The target is a TraR/DksA family transcriptional regulator from Gammaproteobacteria, possibly a single domain of the protein. Its binding site lies mostly on helices and loops near the C-terminus. Nothing here is measured: structures and binding effects alike are computed predictions.

Target sequence: MTLYEDIKRQLQAKQMELEQRLSRLKRDAVKPTSRDWSEQAQERENDEVVDALGNETLSELIKVQRALTRIDNEEYLFCSHCGQEIAPARLKVMPYTDLCIQCAEQLSG

Starting binder, 86 residues: SHILTEDEIVEIMRIVPENFPESIEIDRLVQYRAEEIFERLAKGELSEEELRELLIEMLEKFAEFAKDRNEELYRYLMEQLEKVKN

Predicted complex (target, then binder):
């Protein structure tokens, strides 16, 4: 099994994990409305915490989905800026990247 | 003494840039170490002791970077460092 196929399988598993986590967070955020103003304030504070966790999970899911789309389009192995091949070792440890190290350095500065 | 498996090494190298996605310093360190370690492992040109030395150096640099920035990550890295040293 190639590095490319291993990474795809890992990303697909991660996608499923993140989707399940978002589903659980959404389910927890939907609660009966309190009849007490004090309880409504507490529920809003809890909703803000759940919303923040959901936003973080969604952000990672977007990165995973983008990487999987690049794999499906046969673009994953190539830098989106210069078109050169991204080092296999780089993709192994930075599976969401779309830049080779040279372009990452150039664009950061 | 225990040496980390390739999967464990990959996991460590992935979690650091994920926690500091905008750090070019971390980006360079991770790529440089990943190329050095995985290229030499694939060629059979890395002894267990050489691998241990590279991992210790890498983990110390990662831990130093994480110190005072992400306590949970720092603790995780220090646990891995002690595992490799023992």
């Amino acid at each position: 099994m190639t590095l490319y196929e291993d990474i795809k399988r890992q990303l697909q598993a991660k996608q499923m994990e993140l989707e399940q986590r978002l589903s659980r967070l959404k389910r927890d955020a939907v609660k009966p409305t309190s009849r007490d103003w004090s309880e409504q304030a507490q529920e809003r504070e809890n909703d803000e915490v759940v919303d923040a966790l959901g936003n973080e999970t969604l952000s990672e899911l977007i990165k995973v989905q983008r990487a999987l789309t690049r794999i499906d389009n046969e673009e994953y192995l190539f830098c989106s800026h210069c078109g050169q091949e991204i080092a296999p070792a780089r993709l192994k440890v930075m599976p969401y990247t779309d830049l080779c190290i040279q372009c990452a350095e150039q664009l950061s500065g | 003494s225990h040496i980390l498996t390739e999967d464990e090494i990959v996991e460590i190298m992935r979690i650091v840039p994920e926690n500091f996605p905008e750090s070019i310093e971390i980006d360079r360190l991770v790529q440089y170490r990943a190329e050095e370690i995985f290229e030499r492992l694939a060629k059979g040109e890395l002894s267990e002791e050489e691998l241990r030395e590279l991992l210790i150096e890498m983990l110390e640099k990662f831990a130093e970077f994480a110190k005072d920035r992400n306590e949970e990550l720092y603790r995780y890295l220090m646990e891995q460092l002690e595992k490799v040293k023992n």

The site includes target A89, V93, M94, P95 and I101, which offer nonpolar surface, alongside the charged R90, K92 and E105. The binder meets it with helices 1 and 2. Each mutant is built on the working design, the best so far, and compared with it.

## Mutant 1: positions 28 and 35

Helix 2 changes R to N at position 28 and E to Q at position 35. Binding-wise, this mutant is predicted to be impaired. Binder R28 forms a salt bridge with target E105, whereas neutral N28 offers a hydrogen bond. Binder E35 packs against target A89, which Q35 only grazes. Binder V30 gains contact with target M94, but the lost charge pair may matter more.

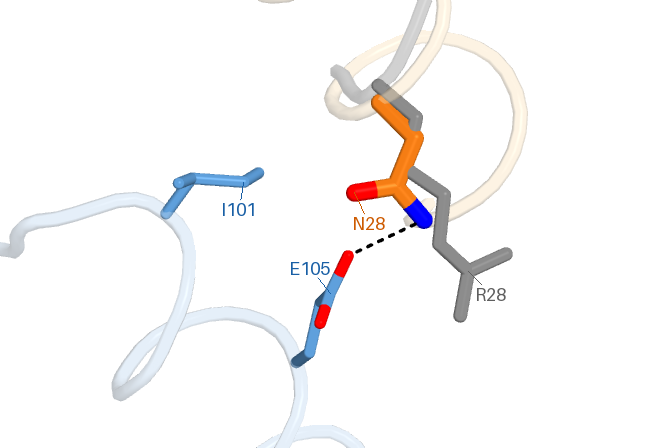
R to N at position 28 near target I101 and E105, with the old side chain gray, the new one orange and target residues blue. Each close-up shows one of several predicted models, with close polar atoms joined by dashes; the text goes by what most predictions agree on, which may be fewer bonds.

## Mutant 2: positions 24 and 31

With I to W at position 24 and Q to W at position 31, both in helix 2, the binder is expected to bind far worse. Binder I24 rests on target A104 and E105, while Q31 hydrogen-bonds to target R90 and lies against I101. The mutant cannot be placed reliably on the target, perhaps because one or both tryptophans are too bulky.

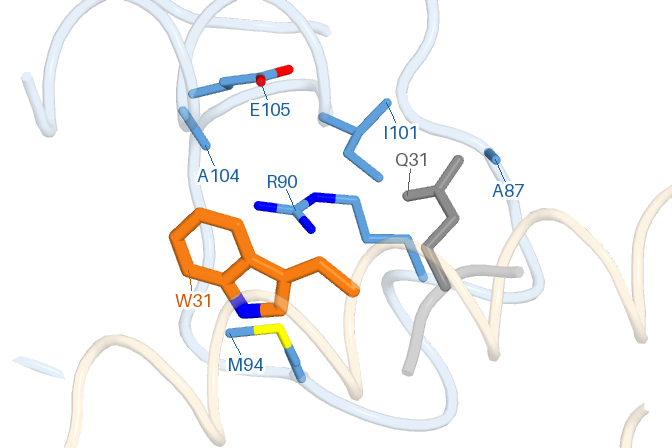
Q to W at position 31, with target R90, M94 and I101.

## Mutant 3: positions 15 and 18

With I to R at position 15 and E to Q at position 18, in helix 1, the target is predicted to be engaged better. Position 15 has no lasting target contact either way, and Q18 gives up E18's faint touch on target Y96. The contacts do not explain the gain. Both mutations enter the working design.

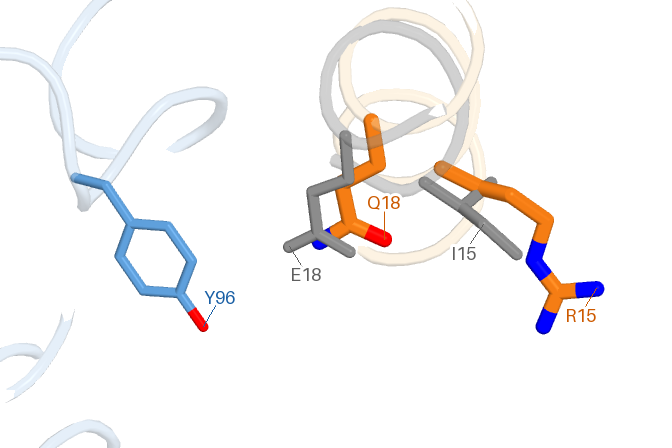
I to R at position 15 and E to Q at position 18, with target Y96.

## Mutant 4: positions 28 and 35

Adding R to A at position 28 and E to G at position 35 should make predicted binding far weaker. No dependable pose emerges. Alanine cannot reproduce binder R28's salt bridge to target E105 and is short for reaching I101. Binder E35 only skims target A87 and A89, but flexible glycine could destabilize helix 2.

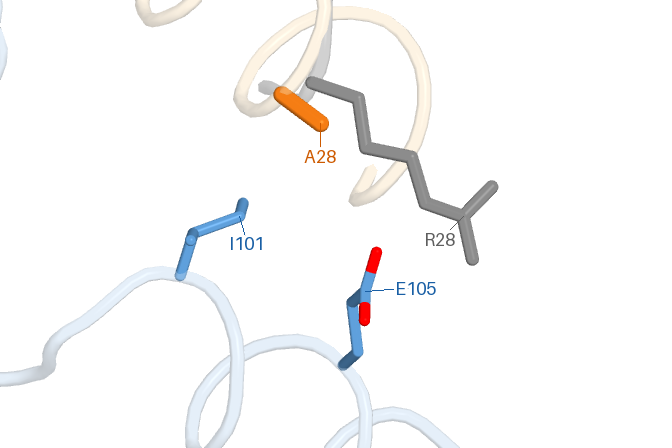
R to A at position 28, laid onto the earlier design's pose, with target I101 and E105.

## Mutant 5: positions 14 and 34

The mutant with R to M at position 14 and A to Y at position 34 has severely impaired computed binding. Its placement is uncertain. From helix 1, binder R14 hydrogen-bonds to target Q10 and the backbone of K92, which methionine's side chain is ill equipped to do. On helix 2, A34 sits against target A89 and V93, where tyrosine may not fit. Either mutation could be responsible.

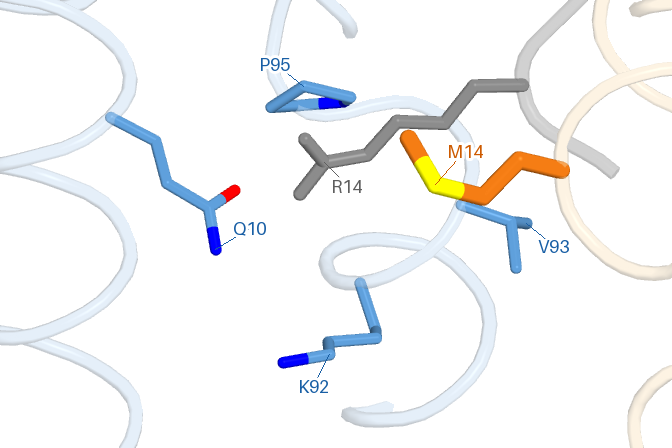
R to M at position 14, with target Q10, K92, V93 and P95.

## Mutant 6: positions 13 and 30

With M to R at position 13 and V to A at position 30, the binder is predicted to bind much worse. Binder M13 and V30 converge on target V93 from helices 1 and 2. Charging one and shortening the other plausibly spoils this hydrophobic cover, though the mutant yields no trustworthy pose to inspect.

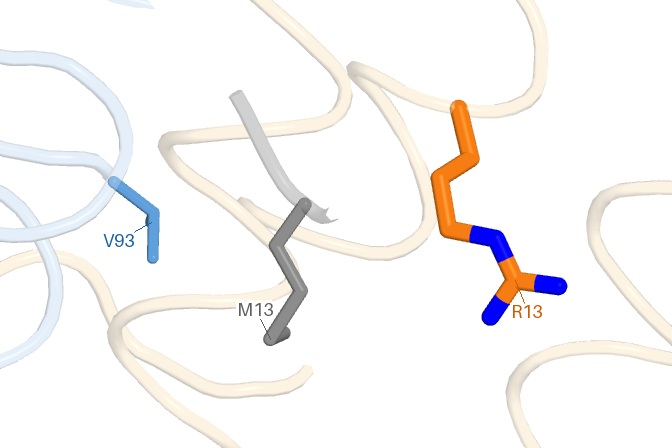
M to R at position 13, laid onto the earlier design's pose, with target V93.

## Mutant 7: positions 27 and 35

With D to N at position 27 and E to V at position 35, modelled engagement of the target is worse. On helix 2, binder D27 forms a salt bridge with target R90. N27 has a similar shape but no charge, so it makes a hydrogen bond instead, keeping contact with target M94 but losing I101. Binder V35 packs more fully on target A89 than E35 does, apparently without making up the difference.

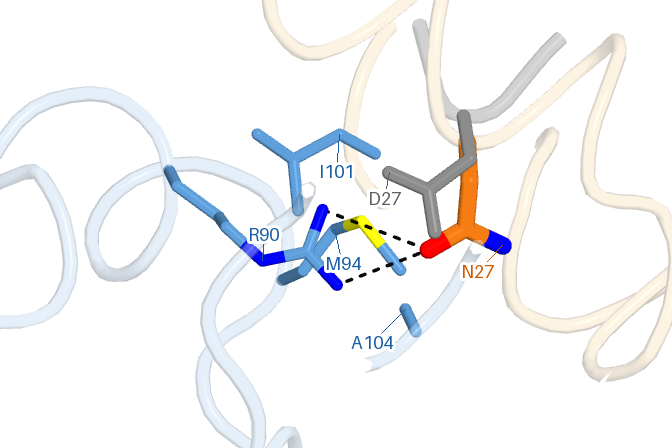
D to N at position 27, with target R90, M94 and I101.

## Mutant 8: positions 27 and 38

Adding D to E at position 27 and F to S at position 38 is expected to weaken binding. The longer binder E27 keeps the salt bridge to target R90 but loses contact with I101. Further along helix 2, F38 lies against target K92, whose side chain has a long nonpolar stem. Small, polar S38 does not reach it, and binder A34 also leaves target A89. Keeping the charge pair is not enough in this combination.

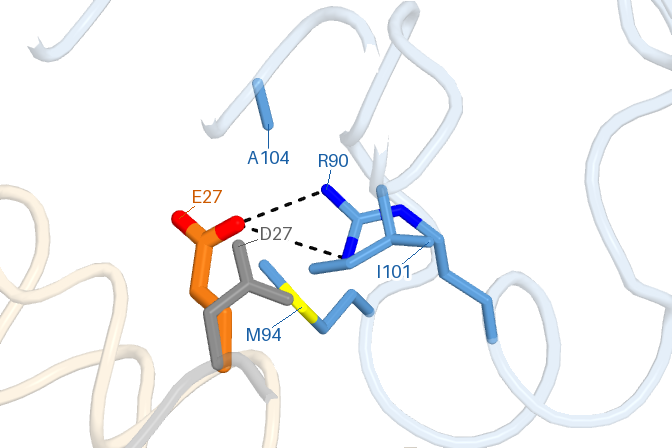
D to E at position 27, with target R90, M94 and I101.

## Mutant 9: positions 31 and 50

The mutant with Q to T at position 31 and E to Q at position 50 shows improved predicted binding. Like Q31, binder T31 hydrogen-bonds to target R90 and packs against R90 and I101, although binder D27 loses its own contact with I101. Threonine may do the same job with less flexibility to give up. Position 50, in helix 3, stays off the target, but its contribution cannot be separated. Both mutations are carried forward.

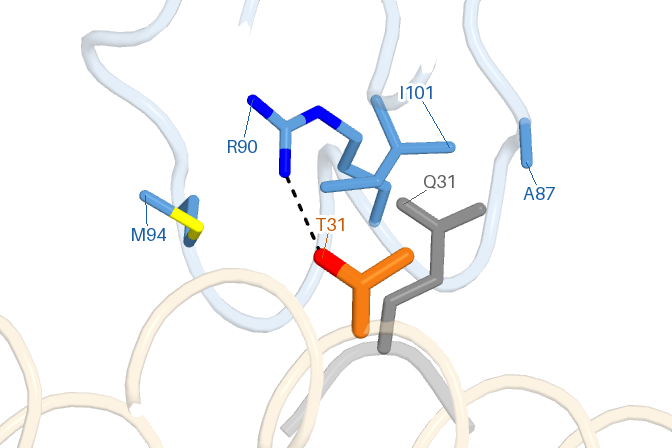
Q to T at position 31, with target R90, M94 and I101.

## Mutant 10: positions 17 and 33

With P to A at position 17 and R to Y at position 33, the binder is expected to bind better. Binder P17 packs on target M94, while A17 only brushes V93 and M94. Position 33, in helix 2, makes no steady target contact before or after. Binder E6 adds packing against target K92. Replacing proline may let helix 1 settle more favorably, though neither mutation is tested alone. Both join the working design.

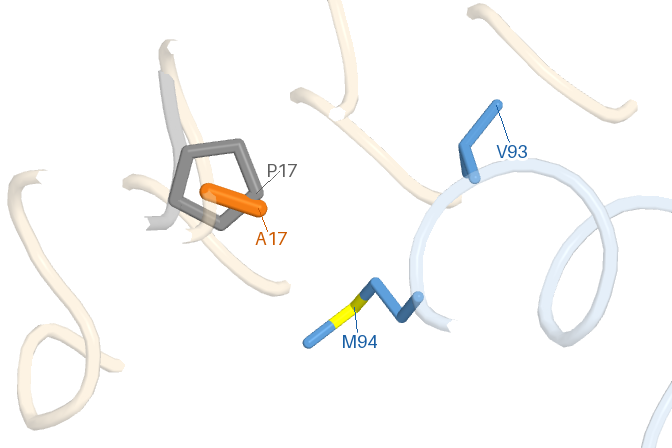
P to A at position 17, with target V93 and M94.

## Mutant 11: positions 14 and 21

With R to Q at position 14 and P to E at position 21, the target is predicted to be engaged about as well as before. Binder Q14 loses the hydrogen bond to target Q10 but keeps the one to the K92 backbone, along with packing on V93 and P95. In a binder loop, E21 forms a salt bridge to target K63, where proline had no steady contact. The effects may be small or may cancel, and the working design stays.

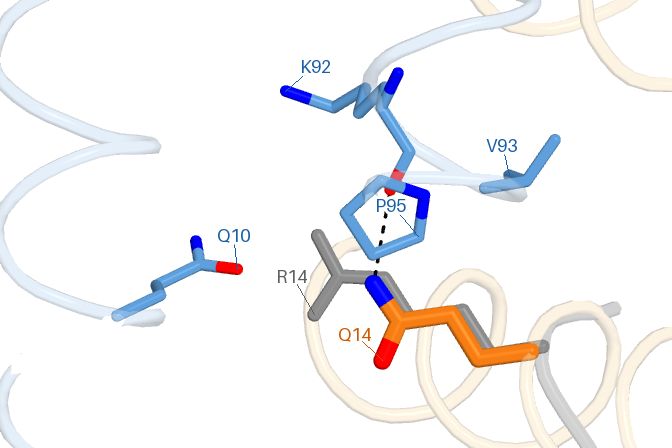
R to Q at position 14, with target Q10, K92, V93 and P95.

## Mutant 12: positions 27 and 39

Adding D to R at position 27 and E to N at position 39 should weaken modelled binding. Binder R27 still touches target M94, but the salt bridge is gone and a positive charge now sits near target R90. Binder E6 and R28 also lose packing on target K92 and E105, respectively. Position 39, in helix 2, skims target A89 either way, so the charge reversal is the likelier cause.

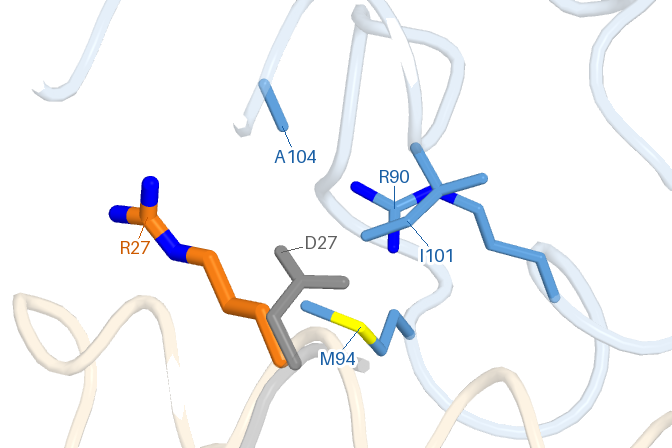
D to R at position 27, with target R90, M94 and I101.

## Mutant 13: positions 11 and 14

For E to K at position 11 with R to Q at position 14, computed binding is essentially unchanged. Position 11, in helix 1, stays clear of the target. This time binder Q14 preserves R14's hydrogen bonds to target Q10 and the K92 backbone, as well as its packing. Position 14 thus seems to need hydrogen bonding more than charge. Neither mutation is kept.

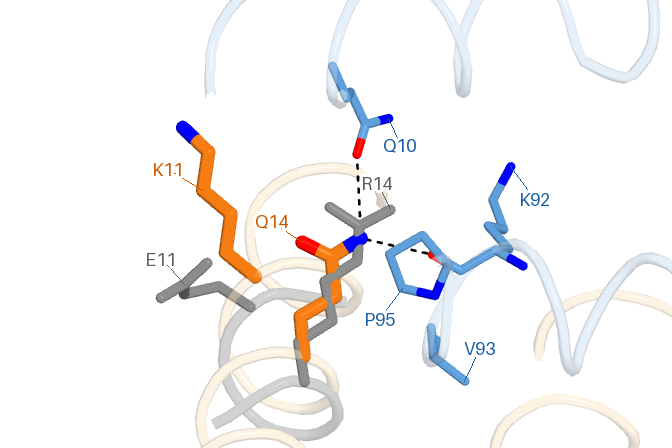
R to Q at position 14 and E to K at position 11, with target Q10, K92, V93 and P95.

## Mutant 14: positions 60 and 65

With E to K at position 60 and F to Y at position 65, the binder is predicted to bind about the same. Both lie in helix 3, and neither holds a target contact before or after, which fits the neutral result. The working design is retained.

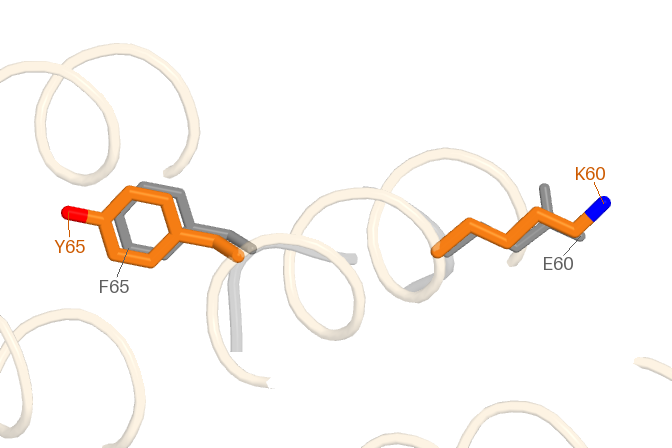
E to K at position 60 and F to Y at position 65, with no target residue close enough to draw.

## Mutant 15: positions 34 and 38

With A to L at position 34 and F to M at position 38, predicted engagement of the target is far worse. Binder L34 still meets target A89 and V93, but M38 loses F38's contact with target K92. On helix 1, binder E6 loses its salt bridge and packing with K92, and R14 lifts off V93. A new salt bridge from binder E22 to target K63 does not compensate. The larger leucine may wedge the partners apart.

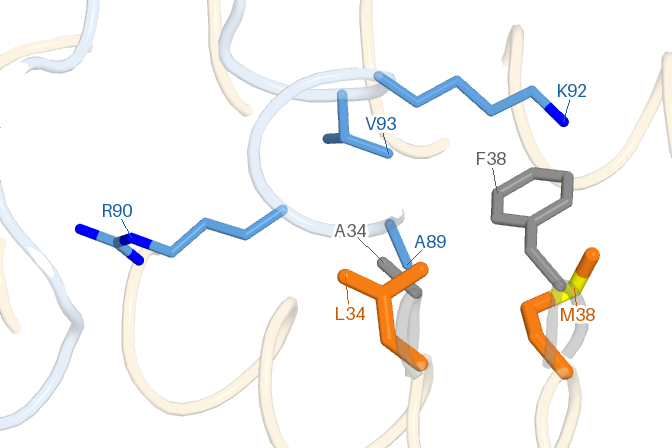
A to L at position 34 and F to M at position 38, with target A89, K92 and V93.

## Mutant 16: positions 17 and 38

Adding A to S at position 17 and F to I at position 38 is expected to make little difference to binding. Binder S17 brushes target V93 and M94 as alanine does. I38 only grazes target K92, and binder E6 loses its packing there. The aromatic ring therefore appears dispensable, at least with isoleucine in its place. Neither mutation is adopted.

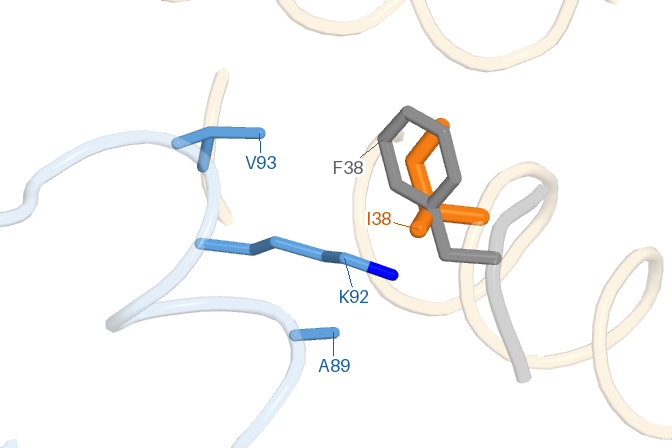
F to I at position 38, with target A89, K92 and V93.

## Mutant 17: positions 28 and 34

The mutant with R to Y at position 28 and A to M at position 34 is greatly impaired in predicted binding. Binder Y28 packs on target I101 but gives up the salt bridge to E105. M34 keeps contact with target A89 and V93, yet binder E6 again parts from target K92, and R14 leaves P95. The echo of the leucine mutant suggests that bulk at position 34 displaces helix 1.

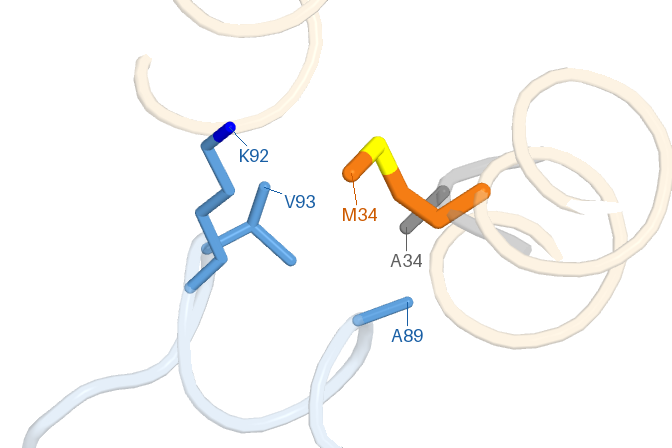
A to M at position 34, with target A89, K92 and V93.

## Mutant 18: positions 13 and 18

With M to Y at position 13 and Q to F at position 18, the binder is expected to bind far worse. Binder Y13 still packs on target V93, F18 loses Q18's slight contact with target Y96, and binder R14 comes off target P95. A rigid ring may fit less well than methionine, but these modest changes do not fully explain so large a drop.

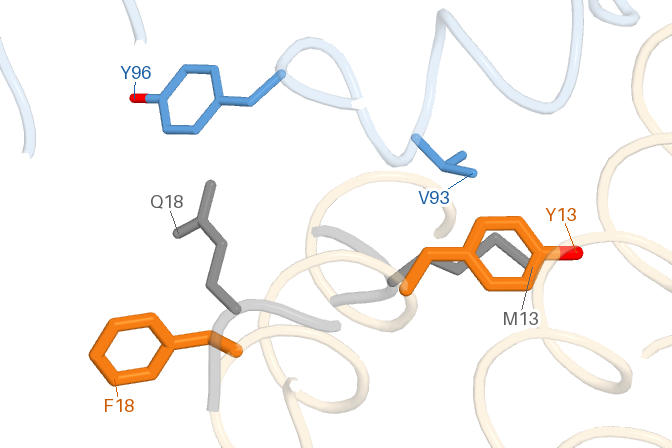
M to Y at position 13 and Q to F at position 18, with target V93 and Y96.

## The resulting design

The best design overall is mutant 10. It carries I to R at position 15, P to A at 17, E to Q at 18, Q to T at 31, R to Y at 33 and E to Q at 50. Its predicted binding is far better than the starting binder's, and its interface is modelled with confidence.

Final sequence: SHILTEDEIVEIMRRVAQNFPESIEIDRLVTYYAEEIFERLAKGELSEEQLRELLIEMLEKFAEFAKDRNEELYRYLMEQLEKVKN

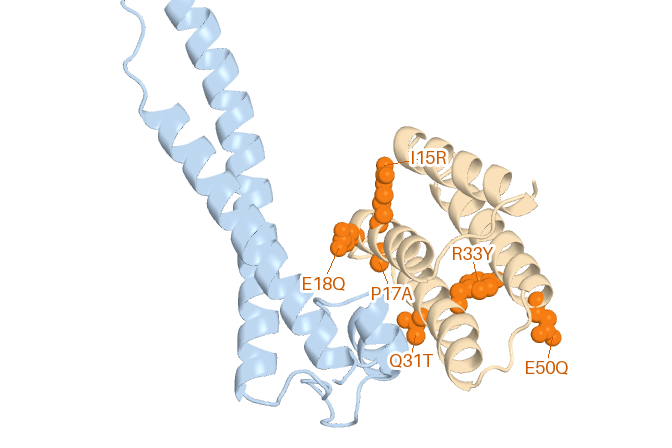
The whole final complex, with the target pale blue, the binder pale orange and side chains that differ from the start as orange spheres.

## What this target wants

Because mutations come in pairs, preferences at single positions are inferences. The predictions favor nonpolar cover for target V93 from binder M13, V30 and a small A34, with I24 against target A104, E105 and S108. They also favor complementary charges: binder D27 with target R90, R28 with E105, and E6 with K92, which binder V10 and F38 also flank.

Position 14 suits a hydrogen-bonding side chain, R or Q, reaching the target K92 backbone. Position 31 suits a modest polar one, with T in the best design, that bonds to target R90 while touching I101. A or S serves at position 17, and F or I at 38.

The predictions argue against enlarging position 34, removing the charge at 27 or 28, putting R or Y at 13, or placing tryptophans at 24 and 31 together.